# Substitutions in a minibinder for molybdopterin synthase

The target is the catalytic subunit of molybdopterin synthase from leotiomyceta.

Target sequence: MSTSETSSYTPDIPSEPVTKTTDTIHIELTPNDLDSLAATRFVRSPSAGATVLFIGTTRDSFNDKAVSSLSYTSYAPLAISTLYKIASNILTKHACTKIAIIHKLGECPIGEESIVIAVSAPHRKAAWLAGEEALEETKDKAEIWKLERFEGGEGVWRANRDGKVGERVDGGIAGLLGRIEVFADTNV

Starting binder sequence: MSVEEMREIQEELAEEAKKLIKEFEELVKTGASKEEFKKLDKRLSEVKKVQFKLYQALKEALRAKGNKDPELKEILEKLNIEMKKVQAVVNKI

The two are predicted to dock like this:
Amino acid sequence: MSTSETSSYTPDIPSEPVTKTTDTIHIELTPNDLDSLAATRFVRSPSAGATVLFIGTTRDSFNDKAVSSLSYTSYAPLAISTLYKIASNILTKHACTKIAIIHKLGECPIGEESIVIAVSAPHRKAAWLAGEEALEETKDKAEIWKLERFEGGEGVWRANRDGKVGERVDGGIAGLLGRIEVFADTNV
Amino acid sequence: MSVEEMREIQEELAEEAKKLIKEFEELVKTGASKEEFKKLDKRLSEVKKVQFKLYQALKEALRAKGNKDPELKEILEKLNIEMKKVQAVVNKI
Repeated sequence: MSTSETSSYTPDIPSEPVTKTTDTIHIELTPNDLDSLAATRFVRSPSAGATVLFIGTTRDSFNDKAVSSLSYTSYAPLAISTLYKIASNILTKHACTKIAIIHKLGECPIGEESIVIAVSAPHRKAAWLAGEEALEETKDKAEIWKLERFEGGEGVWRANRDGKVGERVDGGIAGLLGRIEVFADTNV
Repeated sequence: MSVEEMREIQEELAEEAKKLIKEFEELVKTGASKEEFKKLDKRLSEVKKVQFKLYQALKEALRAKGNKDPELKEILEKLNIEMKKVQAVVNKI
């Protein structure tokens, strides 16, 4: 049955930030513009001599059609849990002090900030390693995807996500990835 | 993808998720090694990736039909339940 009177595909984007925050971890998915300085203030600590900040900005990742808008959407309850687990593992693995991972949801114009990662640690090597791993793990695991809307057209959002074929999986799950059809997209 | 294919994949994922959750419960009961939990965590991670890919496909299909298709909604609801169960186990590892 049909009946979308607006007929437009509207991404599920929360009107308020969704967060999970402890003394050492801040995870946020937000429709608001990102505040990288606030992230650096969150991770500041008397016991941390180094802070690393990564800022990712939105790029045009689709070149064969004119793109009229870019938007990020997520399965936010899961994405929050996934990002928190990533952060927790990284703090332990690299002995970091604090970490913040913040991702934009909703419209994110080309050139604007889509992700901020801040990590503090006693010394710079741990901070750099943790920051890099946090970004790579987020891109690999977070339930966030980019949606593109094309001009001249049908007013249809489509997901463009580069799928990665998973590692070898006992029980035959790998075969299911090939049966699932979506548009390619790019995670953060 | 047809609705029938989406349903089949959801059911296969649900069976695999239930299997891995039971394996987790056994590892806890037997006091299994850290390495056994790490192996299970990797298998859960692969299930999560496939679950998310199907979730994305279902959301696209639903939105193409004005979010009114009751069969697609049913599949999505079942998938959501299993995704939450898998995440709860991952959080415990």

All structures and outcomes below are a model's predictions, plausible but not verified by measurement.

## 1. Q56I and N80Q

Together, Q56I and N80Q give higher predicted affinity than the starting design. On binder helix 2, Gln56 rests against the target's Trp145, whereas Ile56 also reaches Val182, a likely better match for this nonpolar patch. On helix 3, Gln80 packs against the target's Tyr75, to which Asn80 made a hydrogen bond. The binder's Lys53 also gains hydrogen bonds to the target backbone at Leu177 and Ile180. Neither substitution can be credited alone, and this mutant becomes the running best.

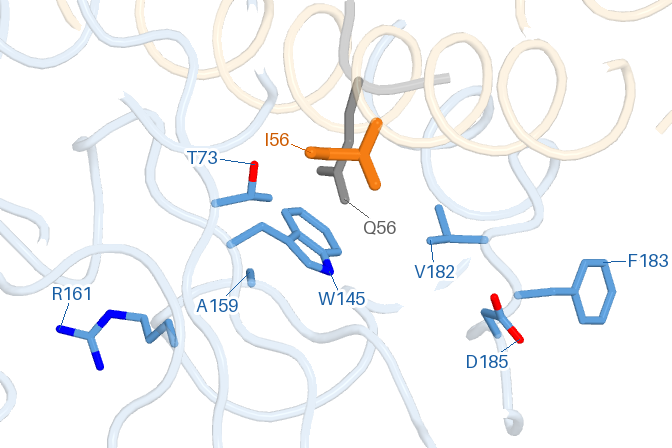
Q56I beside the target's Trp145 and Val182, with the old side chain gray, the new one orange and target residues blue. Throughout, dashed lines are the polar contacts of just the one model drawn; a bond that most other predictions lack is treated as absent in the text.

## 2. S45Q

Adding S45Q makes the design more likely to bind, by the model. Ser45, on binder helix 2, only grazes the target's Lys141, while glutamine settles against it, so the extra reach probably helps. Farther along the helix, Glu60 gains contact with the target's Tyr9. S45Q is carried forward.

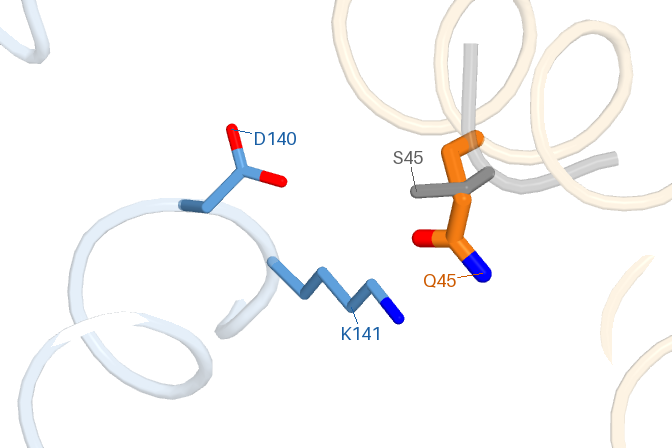
S45Q near the target's Asp140 and Lys141.

## 3. E46Y and Q87T

Predicted affinity is far lower with E46Y and Q87T. On binder helix 2, Tyr46 meets the target's Val169 and Ile173, where glutamate made little contact. On helix 3, however, Gln87 lies against the target's Leu78 and Ser81 and hydrogen-bonds to Thr82, and the shorter threonine keeps none of this. The binder also shifts on the target. Either substitution could be responsible, and neither is kept.

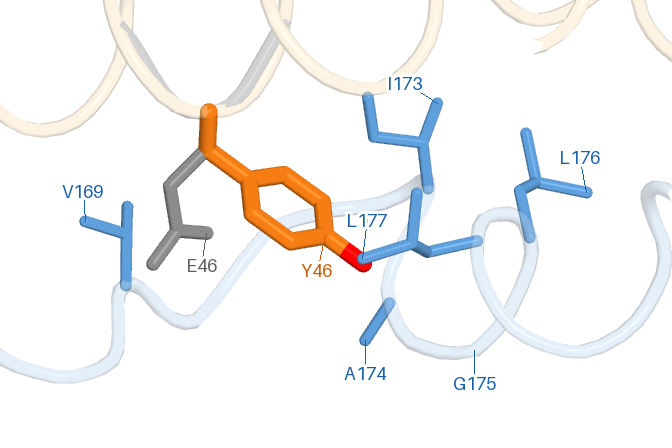
E46Y near the target's Val169 and Ile173, with the old binder superimposed on the new pose.

## 4. R43Y, Q45E and I93Y

The mutant carrying R43Y, Q45E and I93Y is much less likely to bind, by the model. Unlike Arg43, Tyr43 on binder helix 2 engages the target's Arg168 and Ile173. At the binder's C-terminus, Tyr93 hydrogen-bonds through its backbone to the target's Lys85, which Ile93 only brushed. The binder's Glu45 keeps glutamine's contact with target Lys141. These contacts do not explain the drop, and the running best stands.

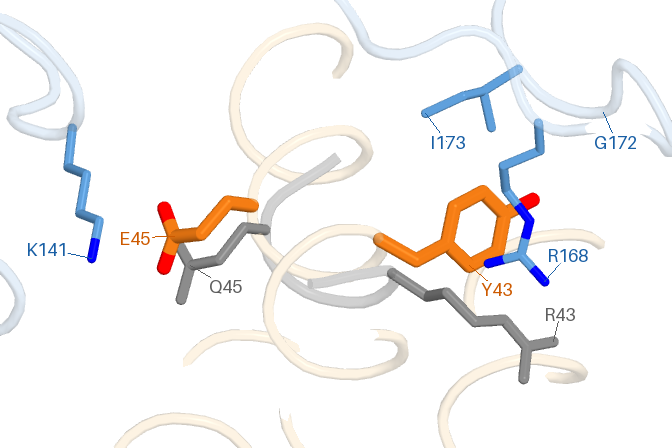
R43Y and Q45E with the target's Lys141, Arg168 and Ile173.

## 5. E16M, L54V and Q87H

Combining E16M, L54V and Q87H sharply lowers predicted affinity. On binder helix 1, Met16 extends glutamate's contact with the target's Ile173 to Gly172 and Leu176. On helix 2, Val54 sits against target Ile180, which leucine hardly touched. The binder's His87 keeps glutamine's partners and adds hydrogen bonds to the target's Ser81 and Glu143.

Meanwhile, the binder's Lys48 loses its hydrogen bond to target Thr82, and its Met1 and Leu13 lose packing. New contacts may come at the expense of better ones, though the cause is not isolated. The mutant is set aside.

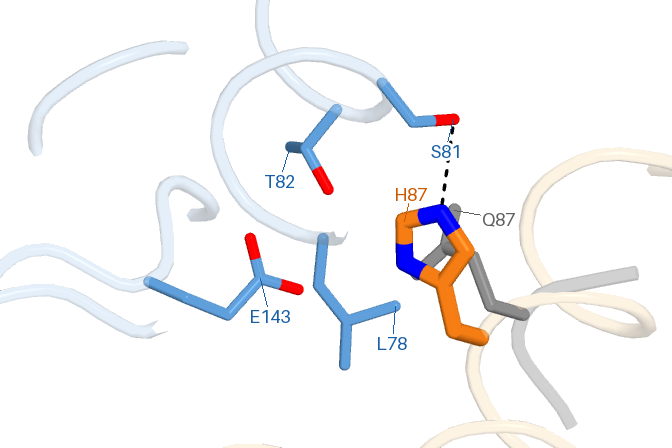
Q87H among the target's Leu78, Ser81, Thr82 and Glu143.

## 6. K48H, V50L and E60W

With K48H, V50L and E60W, the model finds binding far less likely. It cannot place this mutant reliably, so only the old contacts of these helix 2 positions can be read. The binder's Lys48 bonds to the target's Thr82 and Glu143, its Val50 nestles among target Ile173, Leu176 and Leu177, and its Glu60 hydrogen-bonds to target Tyr9. Changing all three plausibly disturbs much of the helix's binding face. None is carried forward.

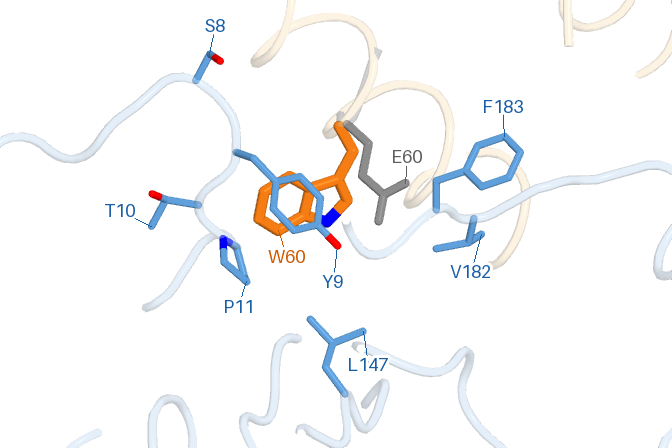
E60W near the target's Tyr9, Val182 and Phe183, with the mutant superimposed on the earlier design's pose.

## 7. L13M, K59Y and K84H

Predicted affinity is higher with L13M, K59Y and K84H. On binder helix 1, Met13 keeps leucine's contacts with the target's Ile173 and Leu176. On helix 2, Tyr59 trades lysine's salt bridge with target Asp12 for a hydrogen bond to that residue's backbone, and packs against the target's Tyr9 and Trp145. On helix 3, where Lys84 made scant contact, His84 hydrogen-bonds to the target's Tyr75 and lies against it, Pro77 and Leu78.

Rings probably suit these aromatic and nonpolar surfaces better than lysines do, although the gain belongs to the set. This mutant becomes the running best.

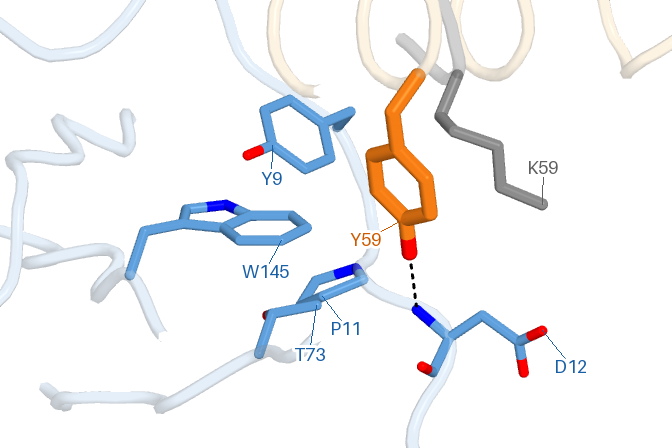
K59Y beside the target's Tyr9, Asp12 and Trp145.

## 8. E60K

E60K alone lowers predicted affinity. In the running best, Glu60 touches the target's Tyr9, Val182 and Phe183, hydrogen-bonding to Tyr9 and the Phe183 backbone. Lysine turns instead to the target's Trp157, Val188 and the backbone of Ala184. Its charged amine cannot accept hydrogen bonds as a carboxylate does, which may explain the loss. Glu60 stays.

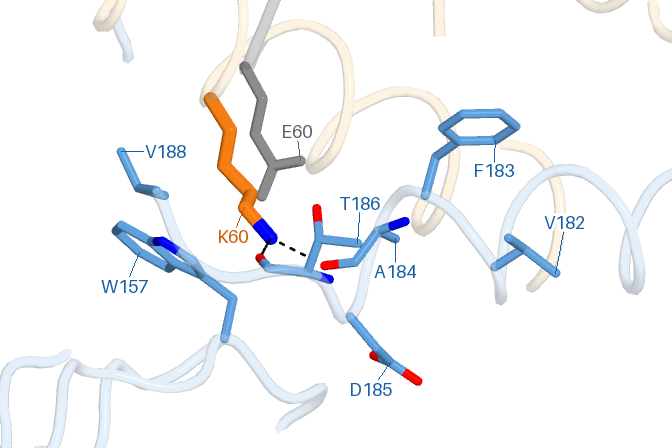
E60K with the target's Trp157, Phe183, Ala184 and Val188.

## 9. K53Y, E60Q and Q80E

By the model, K53Y, E60Q and Q80E make binding less likely. The binder's Lys53 donates hydrogen bonds to the target backbone at Leu177 and Ile180. Tyrosine still packs there, but bonds to the target's Arg161 instead. The binder's Gln60 leaves glutamate's partners for target Trp157, while its Glu80 stays against target Tyr75. The lost backbone bonds are a plausible cost, but the effects cannot be separated. The running best is unchanged.

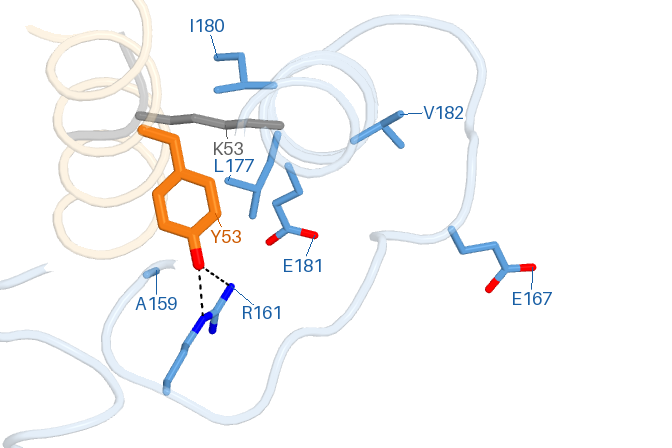
K53Y among the target's Arg161, Leu177 and Ile180.

## 10. M1N and Y59N

The pair M1N and Y59N has lower predicted affinity. The binder's N-terminal Met1 rests on the target's Ile180, and its Tyr59 spans target Tyr9, Asp12 and Trp145. Neither asparagine holds a lasting contact, and the binder moves. Short polar side chains seem poor replacements for these large ones, and both are dropped.

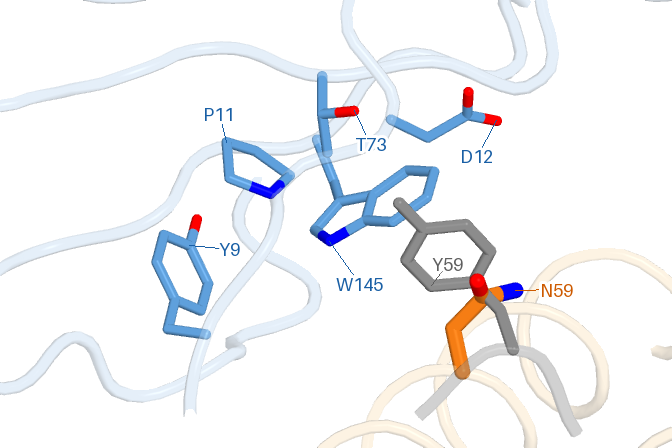
Y59N near the target's Tyr9, Asp12 and Trp145.

## 11. F52Y

F52Y leaves the design far less likely to bind, by the model. Phe52, on binder helix 2, lies across the target's Glu143, Ile144 and Trp145. Tyrosine gains a hydrogen bond to the Glu143 backbone but loses Ile144. The binder's Tyr59 also parts from target Asp12 and Trp145, and its Glu60 stops packing against target Tyr9. Accommodating a single hydroxyl appears to unsettle contacts farther along the helix. Phe52 is retained.

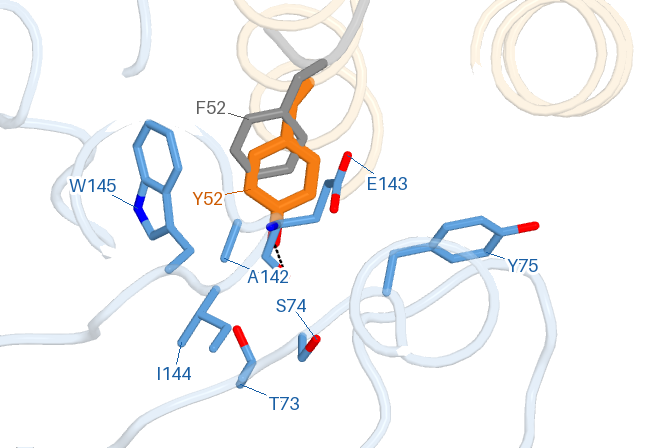
F52Y against the target's Glu143, Ile144 and Trp145.

## 12. M1E and E60F

Predicted affinity falls with M1E and E60F. The binder's Glu1 loses methionine's contact with target Ile180. Its Phe60 leans on the target's Trp145, giving up glutamate's hydrogen bonds to Tyr9 and Phe183, and the pose changes. This fits a preference for glutamate at position 60, although M1E may contribute. Neither is kept.

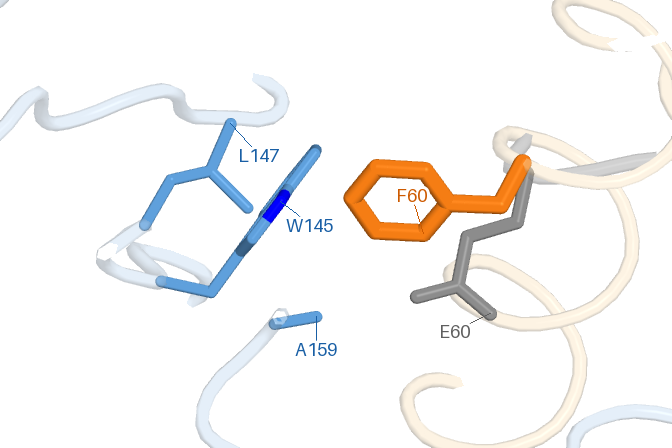
E60F near the target's Trp145, Leu147 and Ala159, with the old binder superimposed on the new pose.

## 13. I9R

With I9R, predicted affinity is about the same. Ile9, on binder helix 1, touches the target's Arg179 and Ile180, while arginine finds no stable partner. The binder shifts, and its Val50, Lys53 and Tyr59 each lose some packing. The contacts do not explain why this is tolerated, a warning against reading every lost contact as a cost. The running best keeps Ile9.

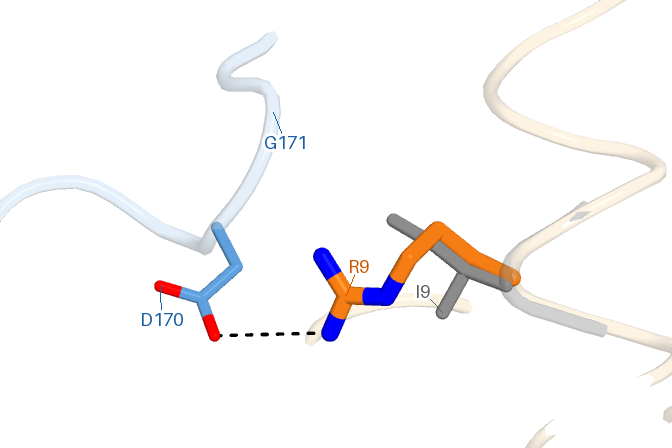
I9R with the target's Asp170 and Gly171, with the old binder overlaid on the new pose.

## 14. E12Y, V50Y and N91E

The model rates the mutant with E12Y, V50Y and N91E less likely to bind. On binder helix 1, Tyr12 touches the target's Ile173, replacing glutamate's salt bridge to Arg179 and contact with Leu176. The binder's Tyr50 keeps only target Leu177 from valine's nonpolar patch. On helix 3, Glu91 preserves asparagine's hydrogen bond to the target's Ser81 but not the one to Lys85. The binder moves, perhaps because tyrosine is too bulky at position 50, though the lost salt bridge could also matter. The running best stands.

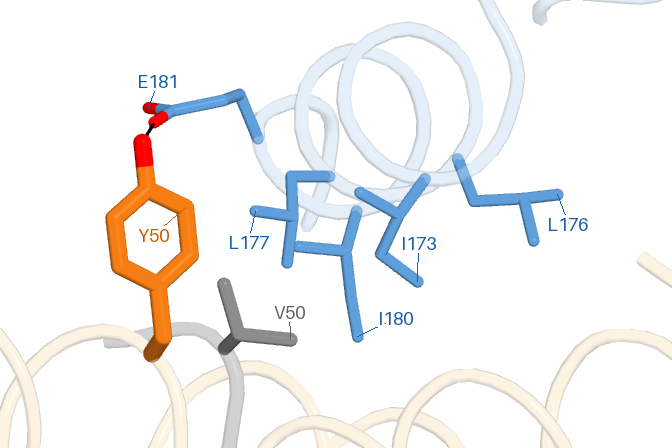
V50Y beside the target's Ile173, Leu176 and Leu177.

## 15. V47M and F52Y

Pairing V47M with F52Y gives much lower predicted affinity. On binder helix 2, Met47 contacts the target's Ile173 just as valine does. Tyr52 hydrogen-bonds to the target backbone at Tyr75 and Glu143, and this time keeps Ile144, so losing that contact cannot explain both F52Y results. What the two mutants share is disruption around the binder's Tyr59, including its bond to target Asp12, which makes this a likelier contributor. Neither substitution is carried forward.

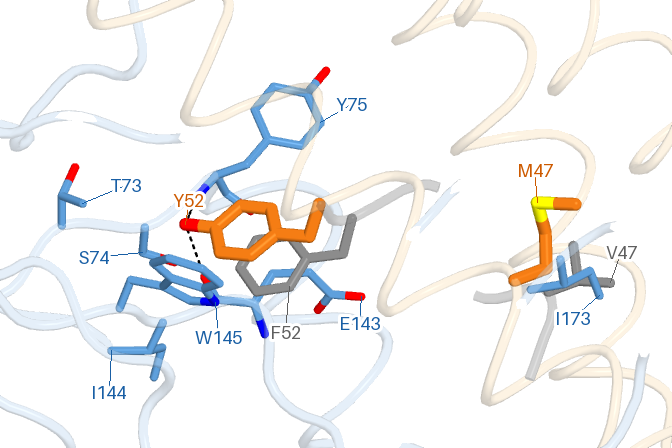
F52Y and V47M with the target's Tyr75, Glu143, Trp145 and Ile173.

## 16. R43K

The R43K mutant is about as likely to bind as the running best, by the model. The binder's Arg43 has no lasting target contact, and lysine only skims the target's Ile173. Keeping the charge at such a peripheral position presumably changes little. Arg43 stays.

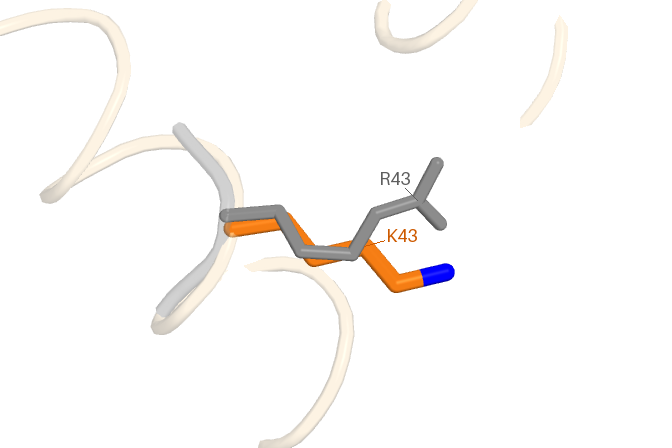
R43K, with no target residue near enough to be drawn.

## 17. E26R, D69S and Q80I

Predicted affinity is lower with E26R, D69S and Q80I. Binder positions 26, on helix 1, and 69, in a loop, hold no target contact before or after. The binder's Ile80 exchanges glutamine's partner, target Tyr75, for Tyr9, while its Tyr59 and Glu60 lose their packing against that same tyrosine. Isoleucine may compete with them, though indirect effects of the other substitutions remain possible. The mutant is not kept.

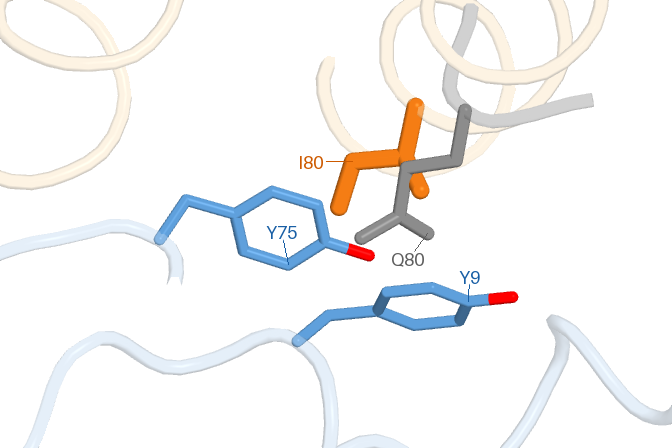
Q80I with the target's Tyr9 and Tyr75.

## What this target wants from a binder

The best design overall is mutant 7, which carries L13M, S45Q, Q56I, K59Y, N80Q and K84H. Its predicted affinity is far higher than that of the start, and its interface is modelled with confidence.

Final binder sequence: MSVEEMREIQEEMAEEAKKLIKEFEELVKTGASKEEFKKLDKRLQEVKKVQFKLYIALYEALRAKGNKDPELKEILEKLQIEMHKVQAVVNKI

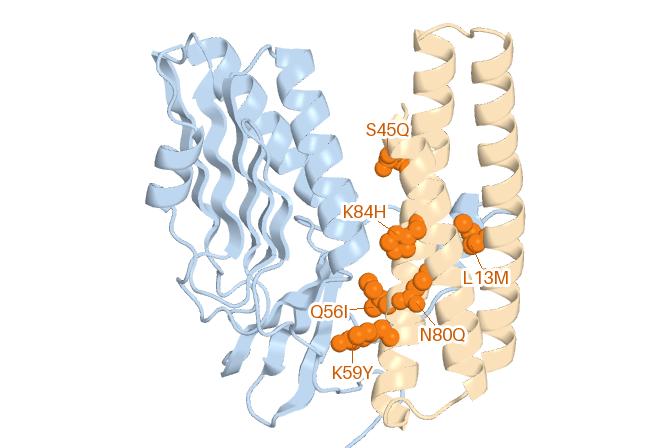
The final complex, with the target pale blue, the binder pale orange and side chains that differ from the start as orange spheres.

The predictions favor an interface centered on binder helix 2. Its nonpolar side chains cover two target patches: Phe52, Tyr55, Ile56 and Tyr59 gather around the target's Trp145, while the compact Val50 meets target Ile173, Leu176 and Leu177. Long polar side chains complete this face. The binder's Gln45 reaches target Lys141, its Lys48 and Lys49 pair with target Glu143 and Asp140, its Lys53 bonds to the target backbone, and its Glu60 links target Tyr9 and Phe183.

On the flanks, the favored design sets binder Met13 against target Ile173 and Leu176, and binder Glu8 and Glu12 against target Arg179. Helix 3 offers uncharged polar side chains, Gln80, His84 and Gln87, to the target stretch from Tyr75 to Thr82.

Single substitutions give the clearest support for glutamine at binder position 45, phenylalanine at 52 and glutamate at 60. The predictions argue against a hydroxyl on the ring at 52 and a positive charge at 60. Less certainly, since these came in combinations, they disfavor more bulk at 50 and shorter side chains at 59 or 87. Overall, they favor new contacts that leave the hydrogen bonds along helix 2 intact.